Antibody edits against the Rhodobacterales PC4 domain protein

A phenylalanine stood at the heart of the site, just past an acidic turn between two strands. The target was the transcriptional coactivator p15 (PC4) C-terminal domain-containing protein from Rhodobacterales, and the binder was an antibody Fv. All structures and binding effects described here were computed, and none was measured.

Target sequence: MTHQPIHKIRLGLITATIWDNDGFYSVDLSRSYRDKDGNWQNTATFSQADLLNIAKCAERAEIWISRKTHAAQ

Starting Fv: VH: QVQLVQSGAEVKKPGSSVKVSCKASGGSFSNIGFSWVRQAPGQGLEWMGRIIPLNGDTNYAQKFQGRVTITADKSTSTAYMELSSLRSEDTAVYYCARMALIDLGPPKLVIMDVWGQGTAVTVSS VL: DIQMTQSPSSLSASVGDRVTITCRASQSIDNRLSWYQQKPGKAPKLLIYAASNLQSGVPSRFSGSGSGTDFTLTITSLQPEDFATYYCQQTYDHTRTFGQGTKVEIK

Folding the sequences together gives this model.
Amino acid sequence: MTHQPIHKIRLGLITATIWDNDGFYSVDLSRSYRDKDGNWQNTATFSQADLLNIAKCAERAEIWISRKTHAAQ
Amino acid sequence: QVQLVQSGAEVKKPGSSVKVSCKASGGSFSNIGFSWVRQAPGQGLEWMGRIIPLNGDTNYAQKFQGRVTITADKSTSTAYMELSSLRSEDTAVYYCARMALIDLGPPKLVIMDVWGQGTAVTVSS
Amino acid sequence: DIQMTQSPSSLSASVGDRVTITCRASQSIDNRLSWYQQKPGKAPKLLIYAASNLQSGVPSRFSGSGSGTDFTLTITSLQPEDFATYYCQQTYDHTRTFGQGTKVEIK
């Protein structure tokens, strides 16, 4: 059981955050940006320029989860 | 409409093993797990362990580690619990419960929302 | 393991009474607590999850509150069908520990 992410994958400003929900795996995809005050924020809204990085993060996340669950067998 | 139907009551001798089945019916189950909980006569509920059939992942309560084996058959939506080296104190009703994901988190919450009818196991000489 | 301690072990009450049952965790479990009702010879029934969320089909006289270590189940107007044993369960880690139970009996 984890109350922290078990893994993160980052490509540019895109992060895939992997959670272990008591054996059920989930992935949050987010984009980082700076707000007007210079603070880093996250959003689940993506521009066209982000889409290839999202796809690659999702693929890497699936591979990572698959390797982890294969090792547990 | 999901129902969990467990196998029938069993009477066992000390030192033997018992295997209880729990069949889920009435729906499609791509994101479910199964927990096993027992209750000795006049006593409270005791969580034993669980399985996530999709990936075969198991966790067992420390008390039962080494004596309990939980398995699942994805094709029949059936979970099994086998308890070995039975003693008289293993006399109990054994329940299975479906584990379901709730989108509250992170981490997402897993609840035990549907329970089987229970299987009475009596261990006596 | 996370220990869950319920109080009281039993109580006597009349129809219409307000009943309060408490559950204390040995460490913070955020809001990761479920409540169950069990009648003799029957499987437990989930009443509340995430401390305060009412399961579908559960009457609104049941409510839950708390976070961290201290949690409360409240029945605002006890009905004849509410005489049962109630269990809390932490759902914070994989061990899913139950409290000892609280028996609610007719006075």

Numbering is sequential along each chain; binder residues carry VH or VL, and the others belong to the target. At the start, VH I52, VH L101 and VH V110 surrounded that phenylalanine, F24. VH R50 and VL R96 formed salt bridges with D22 in the turn, while CDR-H3 lay across W19 and N21. Each variant was built on and compared with the reference, the best design up to that point.

1. VH R50Y with VL Y92R had a strongly negative predicted effect. VH R50 had held both the carboxylate and the backbone of D22, and VL Y92 had rested against H3 with a backbone hydrogen bond. The variant could not be placed reliably, but tyrosine cannot replace a salt bridge, which may have contributed.

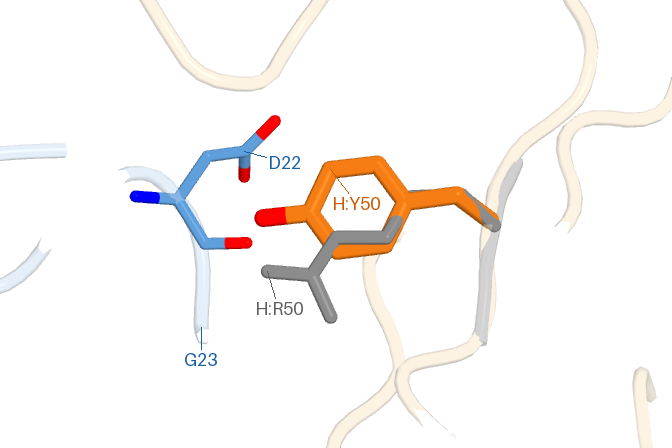
VH R50Y beside target D22 and G23, overlaid on the earlier pose, with the old side chain gray, the new one orange and target residues blue. In every panel, a dashed line is a polar contact in that particular model; the text goes by what most predictions agree on, which may be fewer bonds.

2. For VH R50I, VH N59D, VH P106M and VL Y92S together, the predicted effect was also strongly negative. No dependable structure emerged. Removing the arginine from D22 while placing an aspartate nearby plausibly made the acidic turn less welcome, although the residues against W19 and H3 changed too.

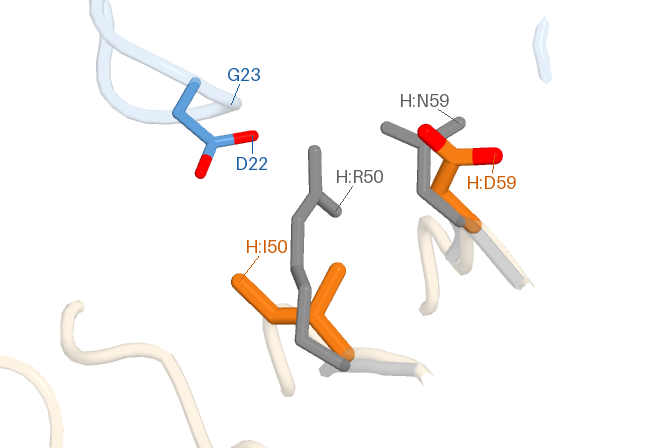
VH R50I and VH N59D near target D22 and G23, overlaid on the earlier pose.

3. Pairing VH N31T with VL D93A gave a negative predicted effect. The original residues had only grazed F24 and M1, respectively, and the new binding mode was uncertain, so the contacts did not explain the loss.

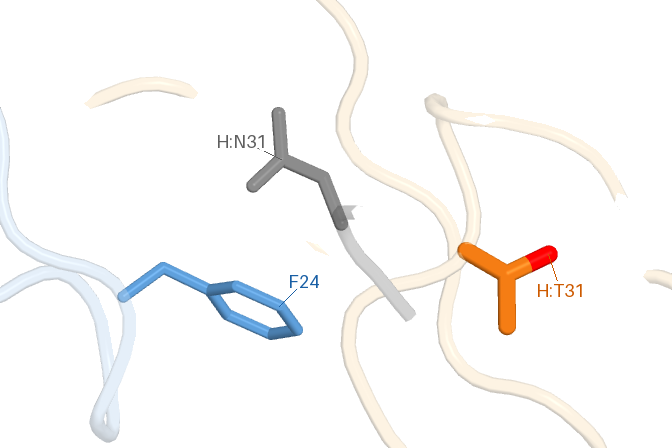
VH N31T near target F24, overlaid on the earlier pose.

4. With VH N31Y and VH L101Y, the predicted effect was negative by a wide margin. VH L101 had sat against F24, with VH N31 at the ring's fringe. Two tyrosines may have crowded that space, though the model was too uncertain to show it.

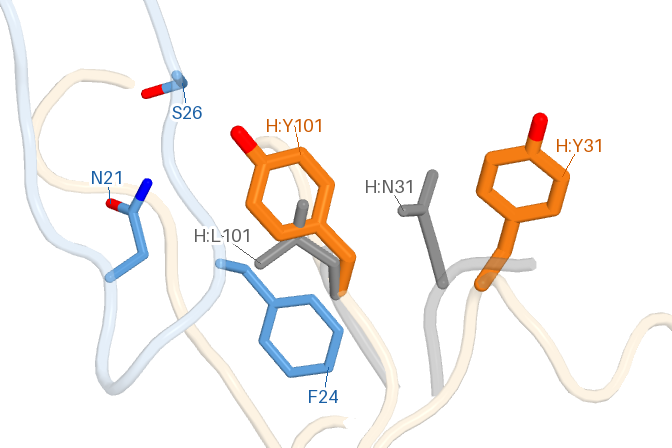
VH L101Y and VH N31Y with target N21, F24 and S26.

5. VH N31R and VH K108L produced a negative predicted effect. VH K108 had lain along N21 and S26, with its backbone hydrogen-bonded to N21. A branched leucine may suit this polar patch less well, but there was no trustworthy pose and neither edit was tested alone.

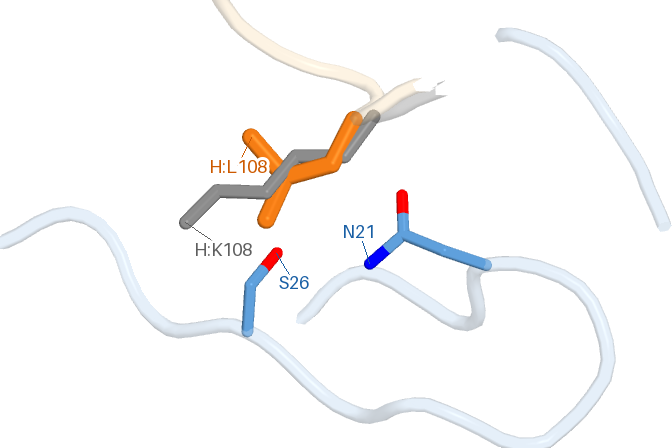
VH K108L with target N21 and S26.

6. The predicted effect of VH G33I with VL Y92W was strongly negative. Both edits added bulk, one near F24 and the other against H3. An awkward shape at either position was a possible cause, but the complex could not be modelled with confidence.

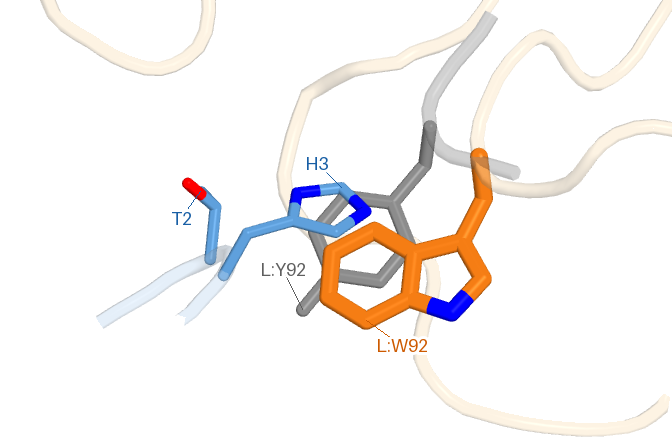
VL Y92W with target T2 and H3.

7. VH P106R with VL H94R had a positive predicted effect, and this variant became the reference. VH R106 kept the proline's contact with W19 and added a salt bridge to D28. Where the histidine had only brushed M1 and D22, VL R94 formed salt bridges with D20 and D22. VH M99 also settled against F24. Pairing more of the target's acids likely drove the gain, though the share of each edit was unknown.

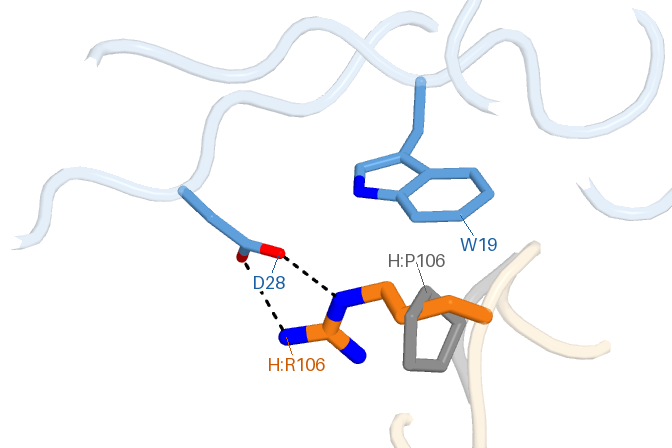
VH P106R with target W19 and D28.

8. VH R106K and VL D30F came out negative in the prediction. Lysine kept the W19 contact and the D28 salt bridge, and VL position 30 had no stable contact before or after. Elsewhere, some packing on N21, S26 and H3 gave way to packing on M1. Arginine's flat guanidinium group may have seated the loop better, but the VL edit could also have been responsible.

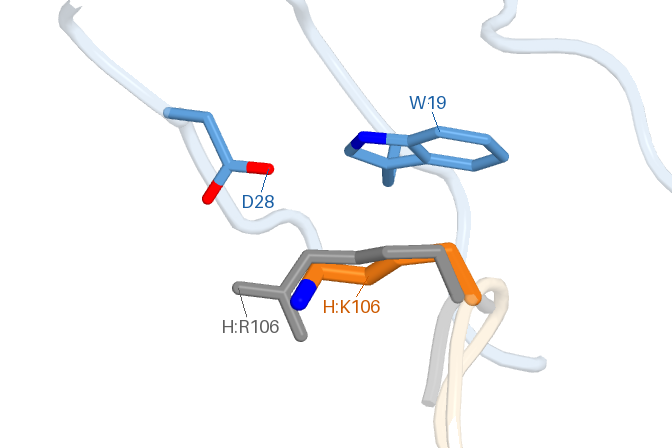
VH R106K with target W19 and D28.

9. Combining VH G33P, VH R50Y and VH R106K led to a large negative predicted effect. The variant had no reliable placement. It again removed an arginine from D22, and proline may have strained a CDR-H1 backbone that had held glycine.

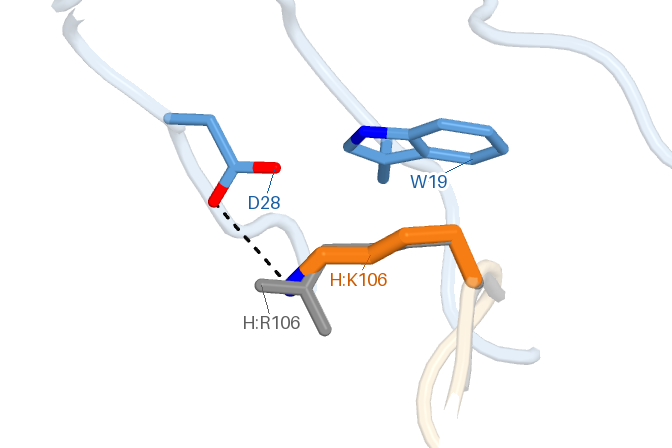
VH R106K beside target W19 and D28.

10. For VH G56D, VH R106D and VH P107F, the predicted effect was strongly negative. VH D106 lost both W19 and D28, as might be expected of an acid facing another acid. VH F107 kept only H3 of the proline's partners, and the backbone hydrogen bond from VH K108 to N21 disappeared. A new backbone hydrogen bond from VH D56 to Q73 evidently did not compensate.

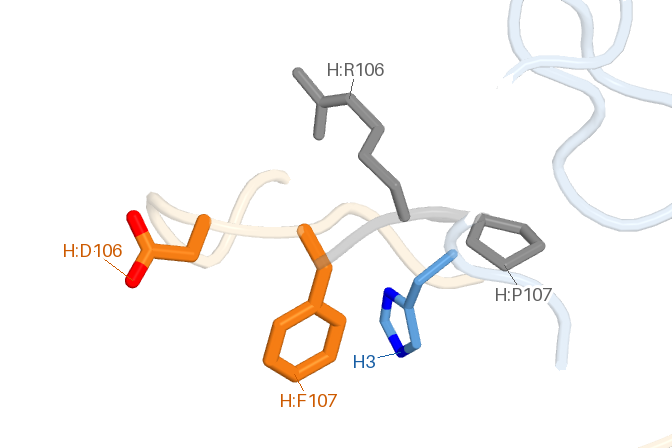
VH P107F and VH R106D with target H3, the old binder overlaid on the new pose.

11. VH I32N, VH N55Y and VH L101R together had a positive predicted effect, and all three entered the reference. VH Y55 kept the contact with T69 and reached Y25, while VH N32 remained marginal to F24. VH R101 stayed against F24 but left N21. The tyrosine's broader surface was a plausible source of the gain, which came even though VH R50 lost its salt bridge and held D22 only by the backbone.

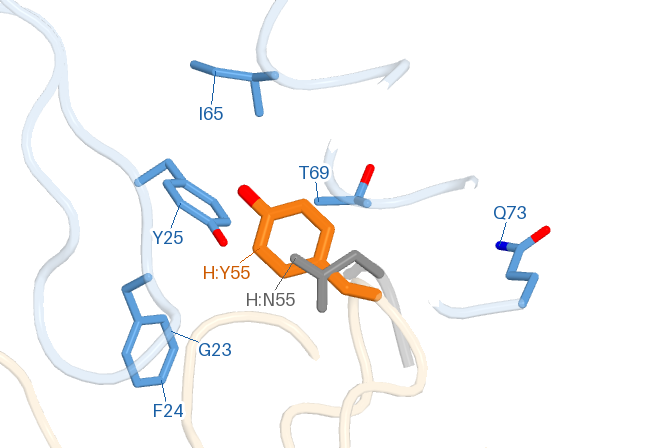
VH N55Y among target G23, F24, Y25, I65, T69 and Q73.

12. Making VH R50I and VL R94W sent the predicted effect sharply negative. Isoleucine lost the hydrogen bond to the D22 backbone, and tryptophan gave up the D20 salt bridge and scarcely reached D22. Hydrophobic side chains appeared to be poor substitutes for charged hydrogen-bond donors at this turn.

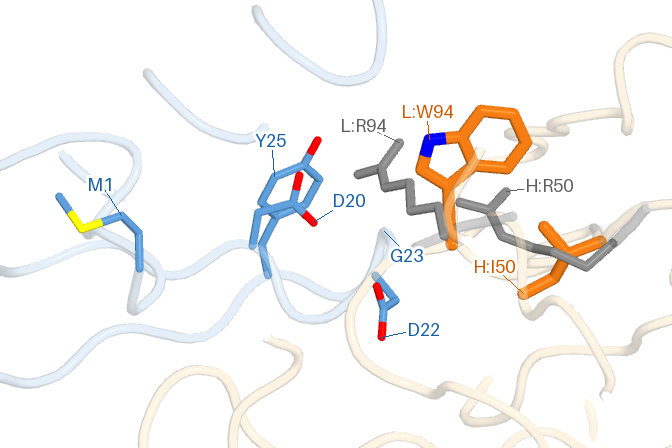
VL R94W and VH R50I with target M1, D20, D22, G23 and Y25.

13. The predicted effect of VH D57N with VL D30V was about neutral, and the reference was kept. VH D57 had only skimmed G23 and A72, as VL D30 had H3. Their replacements touched even less, suggesting that these rim positions contributed little.

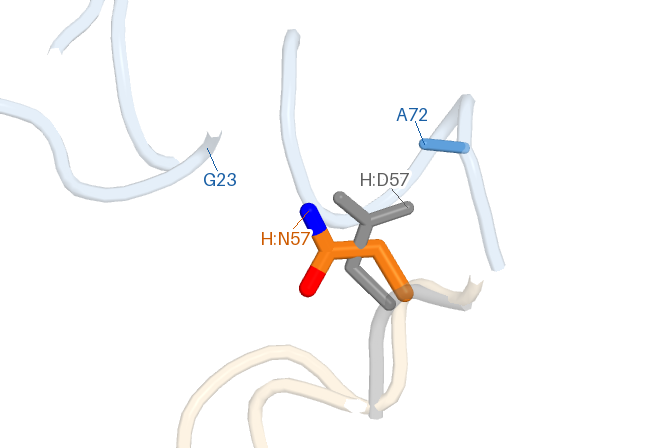
VH D57N with target G23 and A72.

14. VH I52L, VH P107T and VL R96Q yielded a strongly negative predicted effect. VH I52 had covered G23 and F24, VH P107 had met H3, W19 and N21, and VL R96 had paired with D22. With all three patches altered and no credible pose, the loss could not be assigned to one edit.

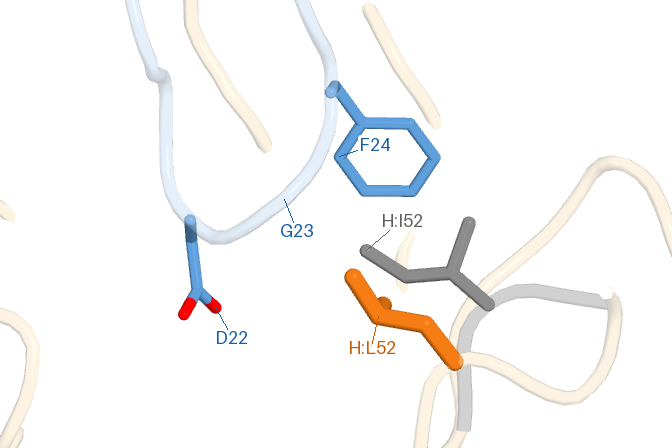
VH I52L with target D22, G23 and F24.

15. With VH G33L, VH D57S, VH R101L and VL Y92R, the predicted effect was positive, making this the new reference. VH L33 pressed against F24, which glycine had hardly reached, and the restored VH L101 regained N21. VH S57 made no lasting contact, while VL R92 lay against M1, giving up the tyrosine's hydrogen bond there and its contact with H3. VH L54 joined the group around F24 as VH V110 left it, and VH Y55 gained I65 and a hydrogen bond to the Y25 backbone. Fuller enclosure of F24 may explain the gain. Since VL Y92R was accommodated here, VH R50Y looked the likelier cause of the loss in variant 1.

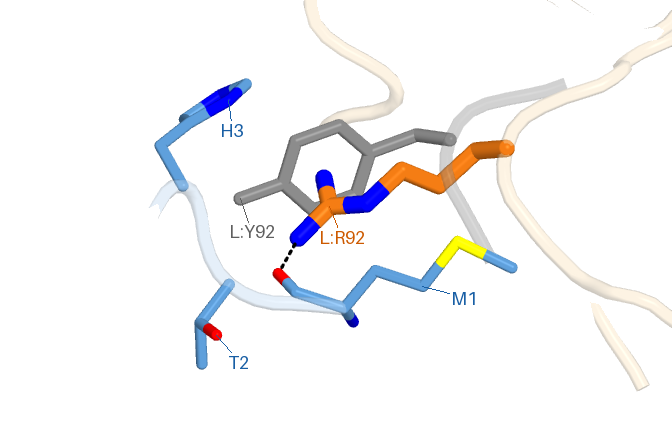
VL Y92R with target M1, T2 and H3.

Variant 15 was the best design overall, carrying VH I32N, VH G33L, VH N55Y, VH D57S, VH P106R, VL Y92R and VL H94R. Its predicted effect relative to the start was strongly positive, and its interface was modelled with moderate confidence.

Final Fv: VH: QVQLVQSGAEVKKPGSSVKVSCKASGGSFSNNLFSWVRQAPGQGLEWMGRIIPLYGSTNYAQKFQGRVTITADKSTSTAYMELSSLRSEDTAVYYCARMALIDLGRPKLVIMDVWGQGTAVTVSS VL: DIQMTQSPSSLSASVGDRVTITCRASQSIDNRLSWYQQKPGKAPKLLIYAASNLQSGVPSRFSGSGSGTDFTLTITSLQPEDFATYYCQQTRDRTRTFGQGTKVEIK

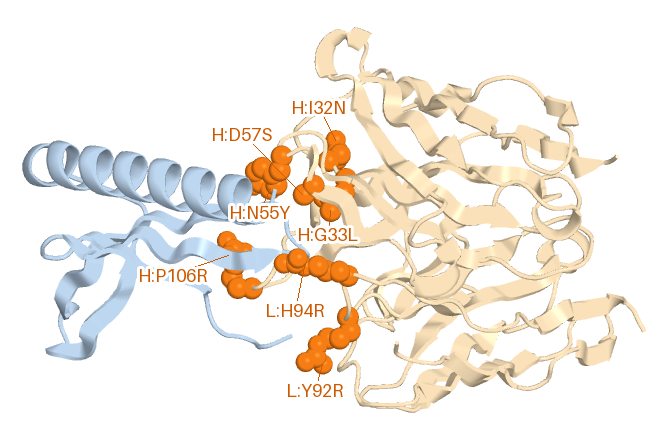
The whole final complex, with the target pale blue, the binder pale orange and side chains that differ from the start as orange spheres.

The predictions favored arginines facing the target's acids: VH R50 and VL R96 at D22, VL R94 at D20, and VH R106 across W19 to D28. Around F24 they favored aliphatic side chains, namely VH L33, VH I52, VH L54 and VH L101, although arginine was also accommodated at VH 101. An aromatic residue at VH 55 spanned Y25 and the helix at I65 and T69, while VH P107 and the backbone of VH K108 held CDR-H3 against N21.

Because edits always came in groups, the cautions are inferences. Every variant that replaced VH R50 or VH N31 had a negative predicted effect, as did those with aspartate or lysine at VH 106. At VH 33, leucine appeared in a gain but isoleucine and proline only in losses, so shape may matter more than size. Above all, the predictions favored keeping positive charge around the acidic turn while fitting aliphatic side chains closely around F24.